The target is the FeS cluster biogenesis domain-containing protein from Heliomicrobium.

Target sequence: MQWVIDEDIRPTLAERGDVFTVELTRICASGGCSCVDIYYPVLRPGLPDQPEYYLTGQAEGFTIHYPRVLQLIDADQPAQVKKAGRWSNGEFDVENVRVL

Starting binder: GHQSPEETVRRLLKKQGITFDEAIDLYRFAKQYEADPSVLKKARELSKDEVQAKRTMLEKFENILKNEPIKNPLIRAFFQLLVEILKLILAQQ

A model of the two together, with the target as the first chain:
Amino acid sequence: MQWVIDEDIRPTLAERGDVFTVELTRICASGGCSCVDIYYPVLRPGLPDQPEYYLTGQAEGFTIHYPRVLQLIDADQPAQVKKAGRWSNGEFDVENVRVL
Amino acid sequence: GHQSPEETVRRLLKKQGITFDEAIDLYRFAKQYEADPSVLKKARELSKDEVQAKRTMLEKFENILKNEPIKNPLIRAFFQLLVEILKLILAQQ
């Protein structure tokens, strides 16, 4: 899986480290009791807790561990790390990926 | 097999011209609001074009809830959450 990182977020990523993990977060409605099996990726610094479930990608000076179950939505495009929307909870978004 | 919940949501969003990422951004804001209601002040920072885009998005989510045969109540609850947070955002205008 090919990975790209948008130029405008590279300094922010570098402040957090050079190794990151993509974790899958489950969607839950109000109160946390109504969760649906829909996942979205969240990028965090550091190594995965259970490395056997992860693969390793490289993007110009950064190492990205991602779940084995992750696949490209558009196989002709790389997985993309970009600046999060100003309304989002977080600093980074991961695009063009989904769970198998 | 049947479609997974994610496949169903992605299909319903695509029919309305909403990207999955747009819907997830809104969901994440809704969760942030649940944890800290003061984040709703960010809605006062929207431009007129951004407000109109949110109104259009609200209409699209309401169309999904009204017109699509959503059998899974968790998927219905997901779209209801998006409608609720959009109404709150728009009420700040």

Every structure and every effect on binding described here is a computed prediction, not a measurement.

## Mutant 1: Y27N+E45Y

Binder Y27, in helix 2, rests against target I27, C28 and Y40 and hydrogen-bonds to the C28 backbone. Binder E45 grazes target R86. Is Y27N+E45Y predicted to bind better, worse or equally well?

Worse, so the starting design remains the current lead. The mutant has no reliable pose. Asparagine probably cannot replace the ring's packing, though E45Y may contribute.

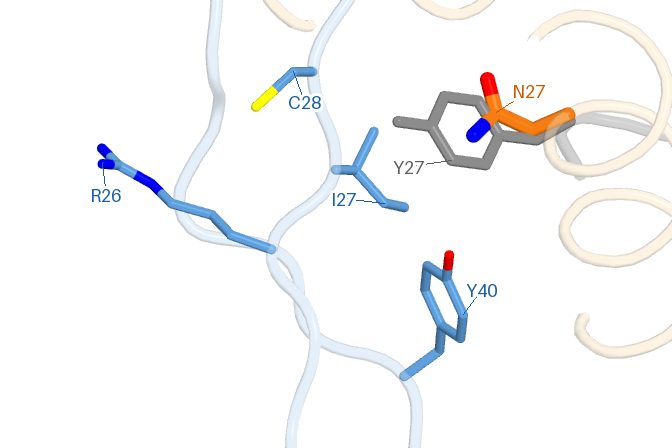
Y27N overlaid on the earlier pose, with the old side chain gray, the new one orange and target I27, C28 and Y40 blue. In every panel, a dashed line is a polar contact in that particular model; the text goes by what most predictions agree on, which may be fewer bonds.

## Mutant 2: Y27E

This time only the binder's tyrosine against target I27, C28 and Y40 changes. Would Y27E be worth keeping?

No, predicted binding declines, and the binder's placement becomes uncertain. A charged glutamate likely suits this largely nonpolar patch poorly.

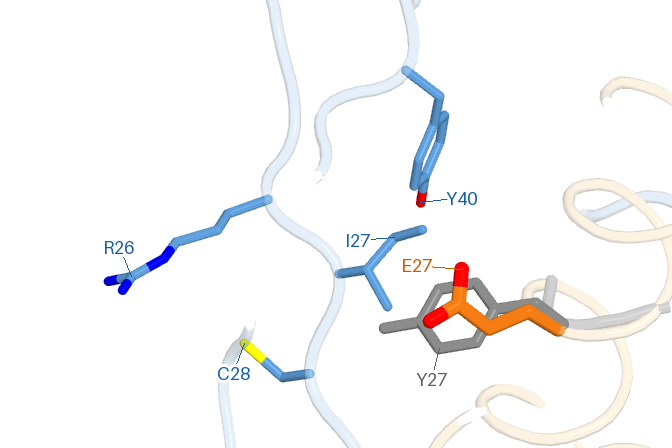
Y27E overlaid on the earlier pose beside target I27, C28 and Y40.

## Mutant 3: K31V+L74M+A77L

Binder K31 hydrogen-bonds to the backbone of target C28. In binder helix 5, L74 lies against target S34 and V36, while A77 brushes target A29. Would K31V+L74M+A77L bind less well than the current lead?

Yes, it is predicted to, and no dependable pose emerges. Valine cannot make lysine's side-chain hydrogen bond, but any of these substitutions could be responsible.

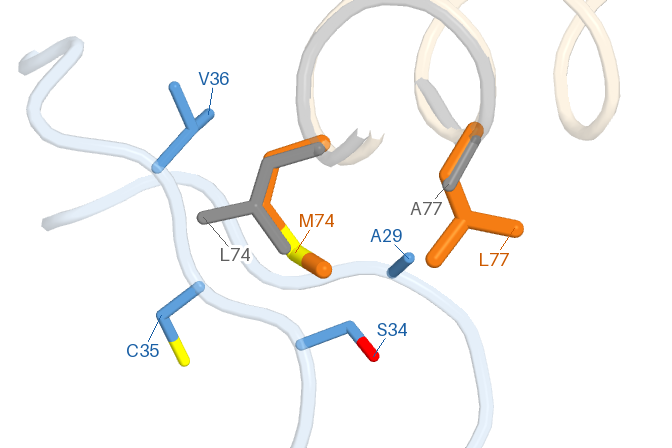
L74M+A77L overlaid on the earlier pose near target A29, S34 and V36.

## Mutant 4: E6D+E50W

Binder E6, in helix 1, leans on target I38, and binder E50, in helix 4, forms a salt bridge with target R86. Is E6D+E50W a better, worse or equivalent binder?

Better, by prediction, and it becomes the current lead. Binder D6 only skims target D37, I38, Y39 and R98. Binder W50 trades the salt bridge for packing against target W87, and binder R28 gains a hydrogen bond to target S88. This mutant alone cannot show which substitution helps.

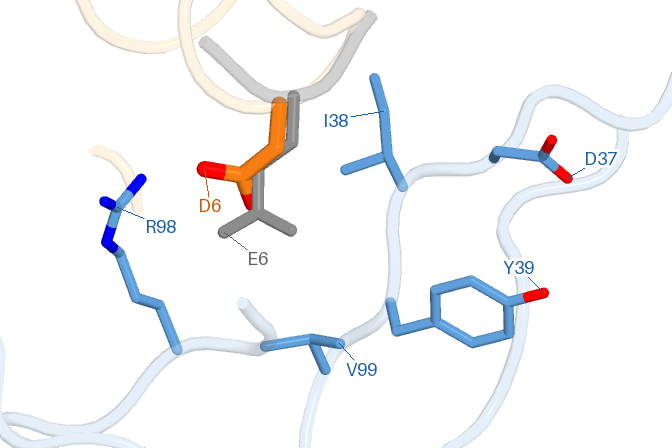
E6D beside target D37, I38, Y39 and R98.

## Mutant 5: E7G+R10K+L46V

In binder helix 1, E7 lightly touches target R98, and R10 brushes target I73, V97 and R98. Binder L46, in a loop, sits against target W87. Would E7G+R10K+L46V be worth adopting?

No, predicted binding falls sharply, leaving no trustworthy pose. Glycine may destabilize the helix and valine may fall short of target W87, but neither effect is isolated.

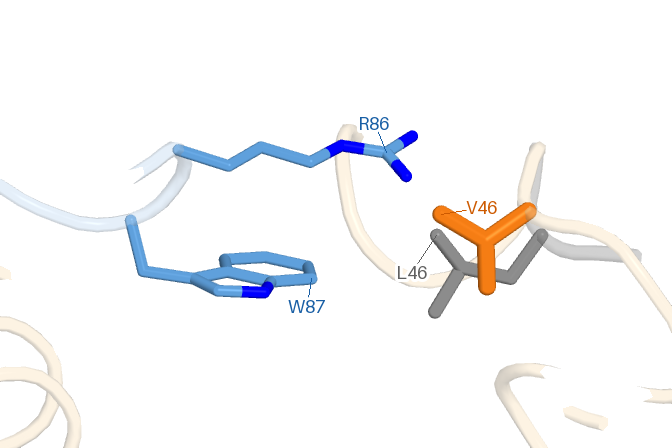
L46V overlaid on the earlier pose near target R86 and W87.

## Mutant 6: R28K

Binder R28, in helix 2, packs against target Y40 and S88, hydrogen-bonds to target S88 and N89, and forms a salt bridge with target D93. Would R28K bind less well than the current lead?

No, it is predicted to bind better, and it is carried forward. Lysine keeps the packing on target Y40 and the bridge to D93 while shedding the other contacts. Its slimmer cationic tip may fit more easily, though the contacts alone do not explain the gain.

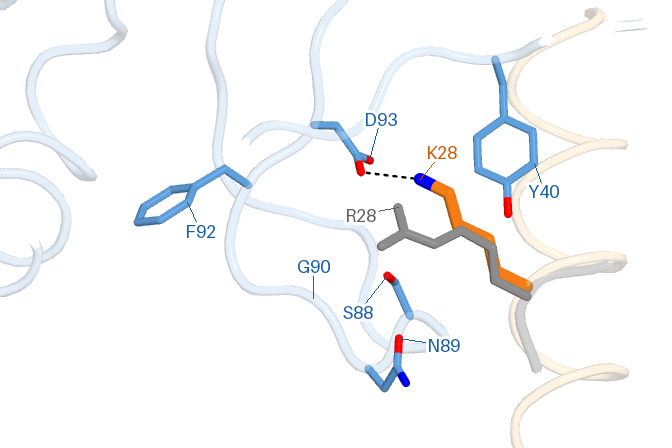
R28K beside target Y40, S88, N89 and D93.

## Mutant 7: L74V

Binder L74 rests on target loop residues S34 and V36. Does L74V make binding better, worse or no different?

Worse, as modelled, so leucine stays. Valine still touches both residues and adds target C35, so lost partners do not explain the decline. Its shorter, beta-branched shape may suit helix 5 less well.

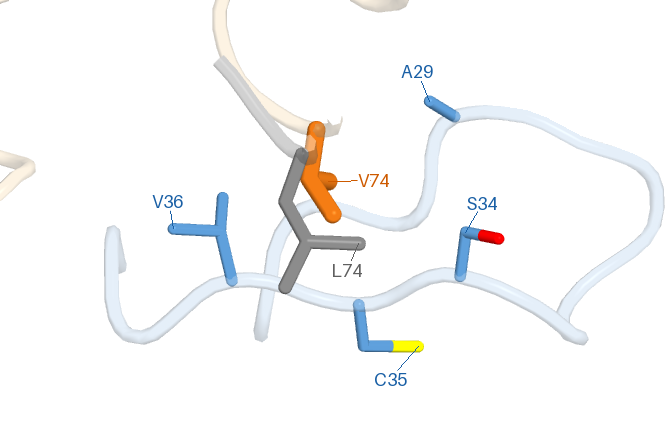
L74V beside target S34, C35 and V36.

## Mutant 8: W50Q+N72D

Binder W50 lies against target W87, while binder loop residue N72 has no stable target partner. Would W50Q+N72D be worth keeping?

Not especially; predicted binding barely changes, and the current lead stands. Neither new residue holds a lasting contact, which suggests that the tryptophan's packing is dispensable.

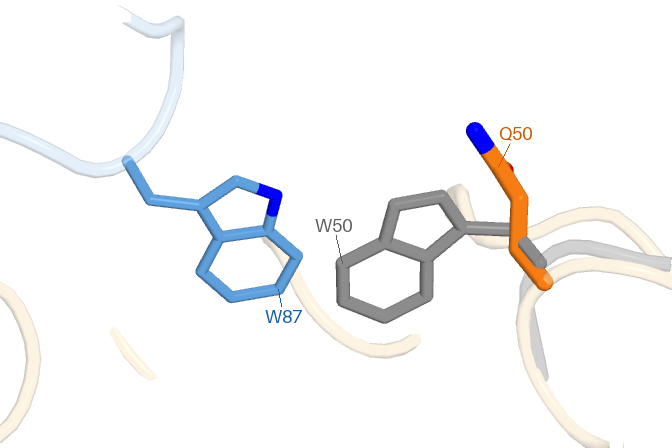
W50Q near target W87.

## Mutant 9: D6Q

Binder D6 makes only glancing contact with target D37, I38 and R98. Would D6Q weaken binding?

Yes, predicted binding is weaker, so aspartate stays. Glutamine packs against target I38 and hydrogen-bonds to the backbone of target Y39. These contacts do not explain the loss, but they show that touching more of the target need not help.

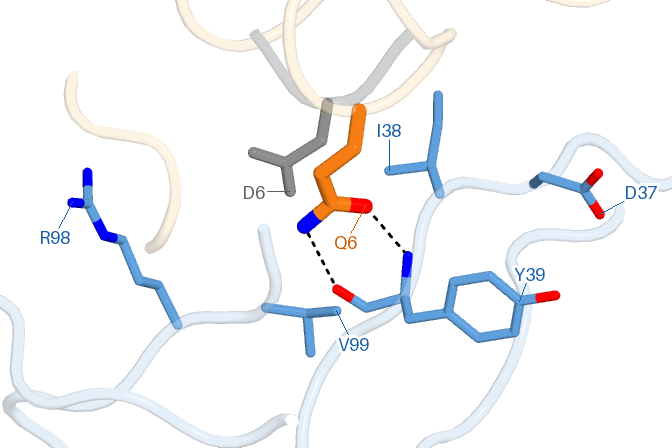
D6Q beside target D37, I38, Y39 and R98.

## Mutant 10: Y27F+F29W+K42H

Binder Y27 covers target I27, C28 and Y40 and hydrogen-bonds to the C28 backbone. Binder F29 meets target W87, while binder K42 has no consistent contact. Is Y27F+F29W+K42H better, worse or equivalent?

Far worse in the prediction, with no reliable placement on the target. Phenylalanine lacks tyrosine's hydrogen-bonding hydroxyl, and tryptophan could crowd target W87, but the substitutions cannot be judged separately.

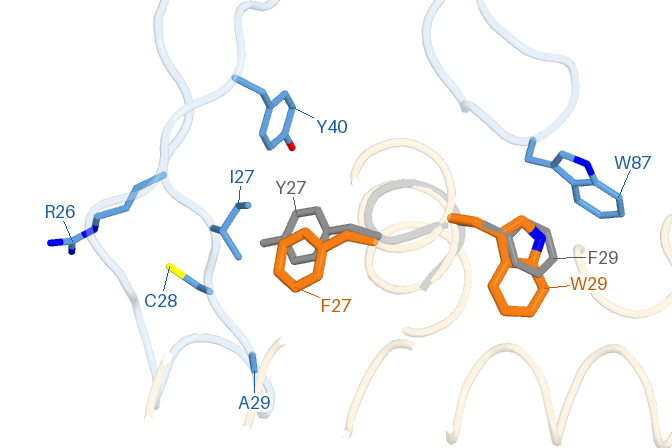
Y27F+F29W overlaid on the earlier pose near target I27, C28, Y40 and W87.

## Mutant 11: W50E

Binder W50, which contacts target W87, reverts to glutamate. Would W50E be worth adopting?

Not especially; computed binding is about the same, so the current lead keeps tryptophan. Glutamate restores the salt bridge with target R86. The tolerance here hints that E6D drove the gain in mutant 4, although R28K has since changed the background.

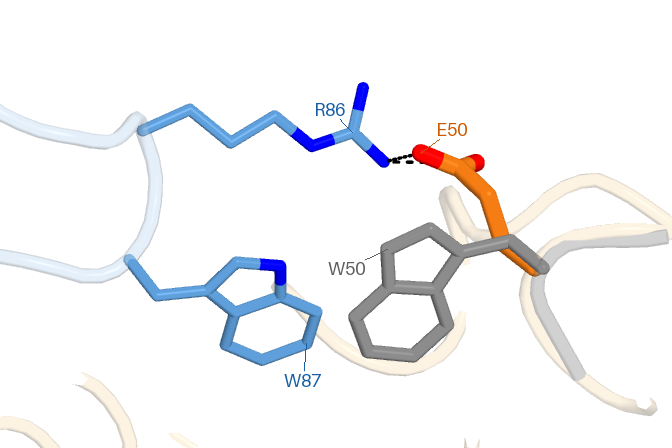
W50E beside target R86 and W87.

## Mutant 12: F29V

Binder F29, in helix 2, sets its ring against target W87. Would F29V bind less well than the current lead?

Yes, it is expected to, so phenylalanine stays. Valine still reaches target W87 but probably covers less of the broad indole ring.

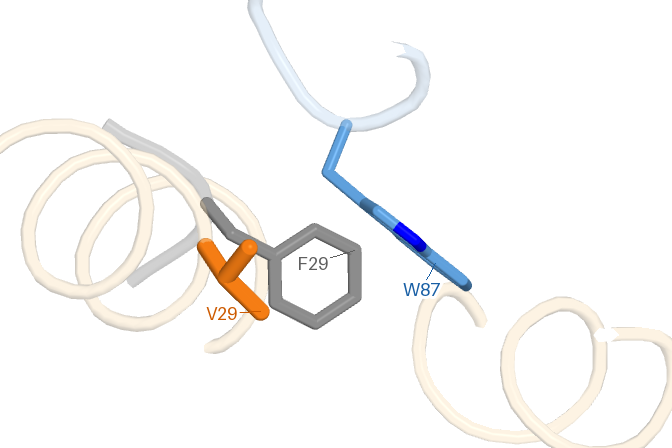
F29V beside target W87.

## Mutant 13: Y27I+K42M

Binder Y27 engages target I27, C28 and Y40, whereas binder K42, in helix 3, lacks a steady partner. Is Y27I+K42M a better, worse or equivalent binder?

Far worse, by prediction, and its pose is unresolved. Isoleucine is hydrophobic but offers neither a ring nor a hydroxyl for the target's C28 backbone. That loss is a plausible cause, though K42M may add to it.

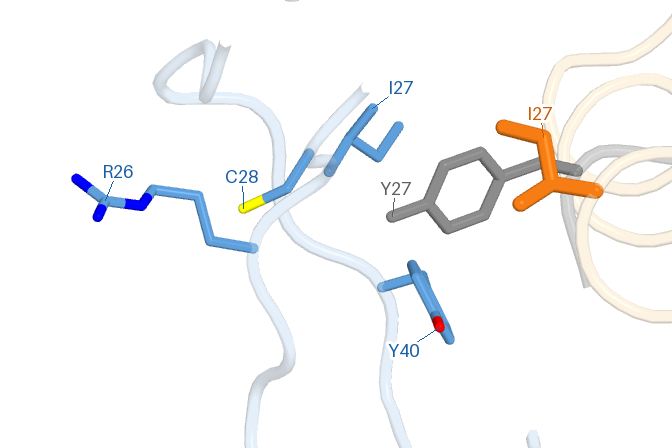
Y27I overlaid on the earlier pose beside target I27, C28 and Y40.

## Mutant 14: D21E+D25N+A43F

In binder helix 2, D21 presses against target E95 and D25 sits near target D93, each facing a like charge. Binder A43 contacts target W87. Would D21E+D25N+A43F be worth keeping?

No, predicted binding declines. The binder takes a different pose, in which E21 has no stable contact. Binder N25 meets target I27 and hydrogen-bonds to the target's C28 backbone, and binder F43 lands on target A29 and V36. The bulky phenylalanine may force the move, but it is not tested alone.

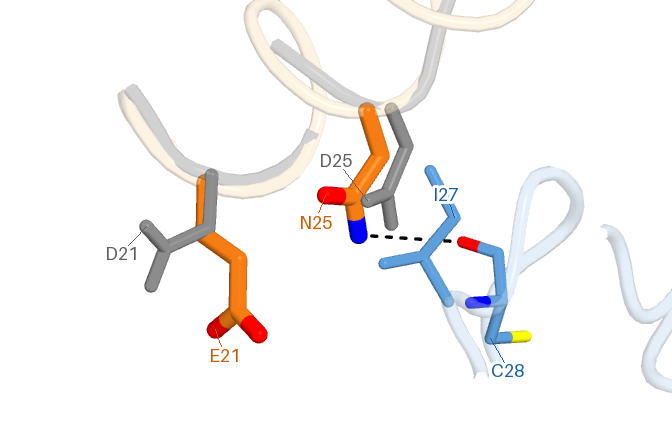
D21E+D25N with target I27 and C28, the old binder overlaid on the new pose.

## Mutant 15: D21N+W50E+K54A

Binder D21 faces the like charge of target E95, binder W50 rests on target W87, and binder K54, in helix 4, has no regular contact. Would D21N+W50E+K54A bind less well than the current lead?

No, it is predicted to bind far better and becomes the current lead. Binder N21 stays against target E95 and now hydrogen-bonds to it. Binder E50 packs and pairs its charge with target R86, while A54 finds no steady partner.

Binder D25 leaves target D93 to touch target G85 and hydrogen-bond to the backbone of R86 and W87, and binder Q32 loses its bond to that W87 backbone. Since W50E alone changes little, relief of repulsion by D21N is the likeliest explanation, though K54A or the combination may matter.

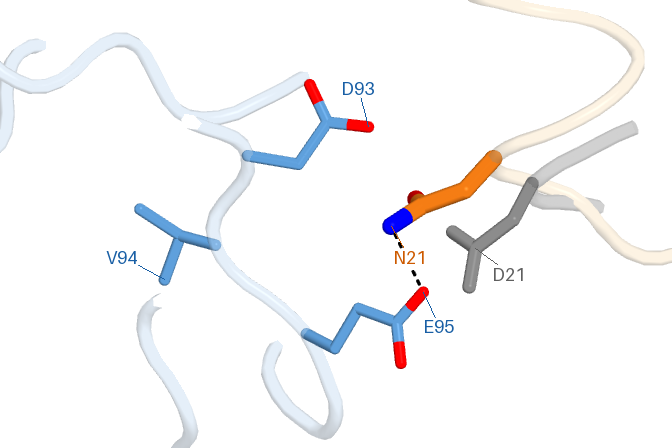
D21N beside target D93, V94 and E95.

## Mutant 16: K28Y+Q32E+E45D

Binder K28 lies on target Y40 and forms a salt bridge with target D93. Binder Q32 skims target W87, S88 and N89, and binder E45 grazes target R86. Is K28Y+Q32E+E45D better, worse or equivalent?

Far worse, as computed. Binder Y28 hydrogen-bonds to target Y40 and packs against it and N89. Binder E32 also meets target N89, and binder D45 forms a salt bridge with target R86.

Elsewhere, binder D6 gains hydrogen bonds to the target backbone at D37 and Y39, and binder F20 reaches target Y40. However, binder P5 loses target I38, and binder D25 loses its hold on target G85 and R86. The missing bridge to target D93 may outweigh the additions, though K28Y is not isolated.

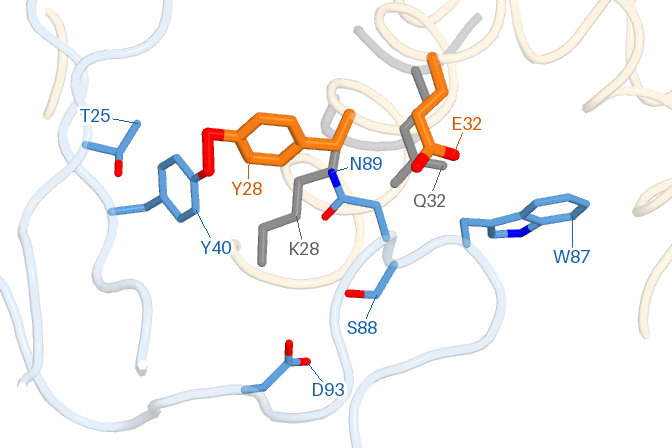
K28Y+Q32E beside target Y40, W87, N89 and D93.

## What the target wants

The best design is mutant 15, predicted to bind far better than the start. It carries E6D+D21N+R28K+K54A, with position 50 back at glutamate.

Final binder: GHQSPDETVRRLLKKQGITFNEAIDLYKFAKQYEADPSVLKKARELSKDEVQAARTMLEKFENILKNEPIKNPLIRAFFQLLVEILKLILAQQ

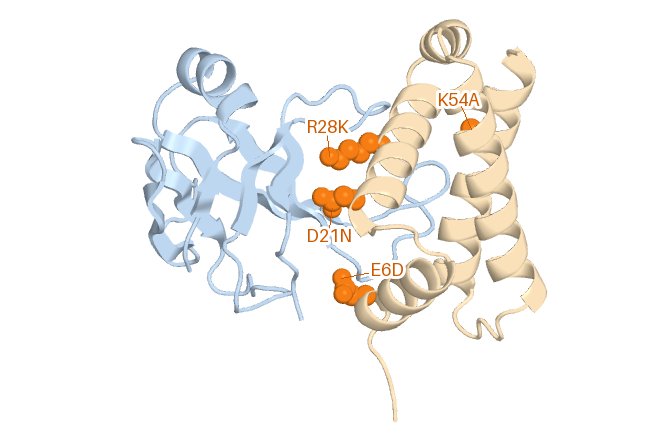
The final complex, with the target pale blue, the binder pale orange and side chains that differ from the start as orange spheres.

The predictions favor an interface centered on binder helix 2. They prefer tyrosine at position 27, packing against target I27 and Y40 and bonding to the target's C28 backbone; every mutant replacing it fares worse. At binder position 28, lysine outperforms arginine beside target Y40 and D93, and at 29, phenylalanine outperforms valine against target W87. A neutral amide at 21 appears to suit target E95, with binder D25 bonding to the target's R86 to S88 loop.

Around this core, the predictions favor a short acid at binder position 6, which pairs with target R98 in the final model, and leucine at 74 against target S34 and V36. Binder P5, V9 and F20 cover target I38, while binder L26, L46 and I89 help enclose target W87, though none is tested alone. Binder position 50 is tolerant.

The predictions argue against shrinking binder F29 or L74 to valine or placing glutamine at 6. Less certainly, they discourage removing the positive charge at binder position 28 or leaving an acid facing target E95.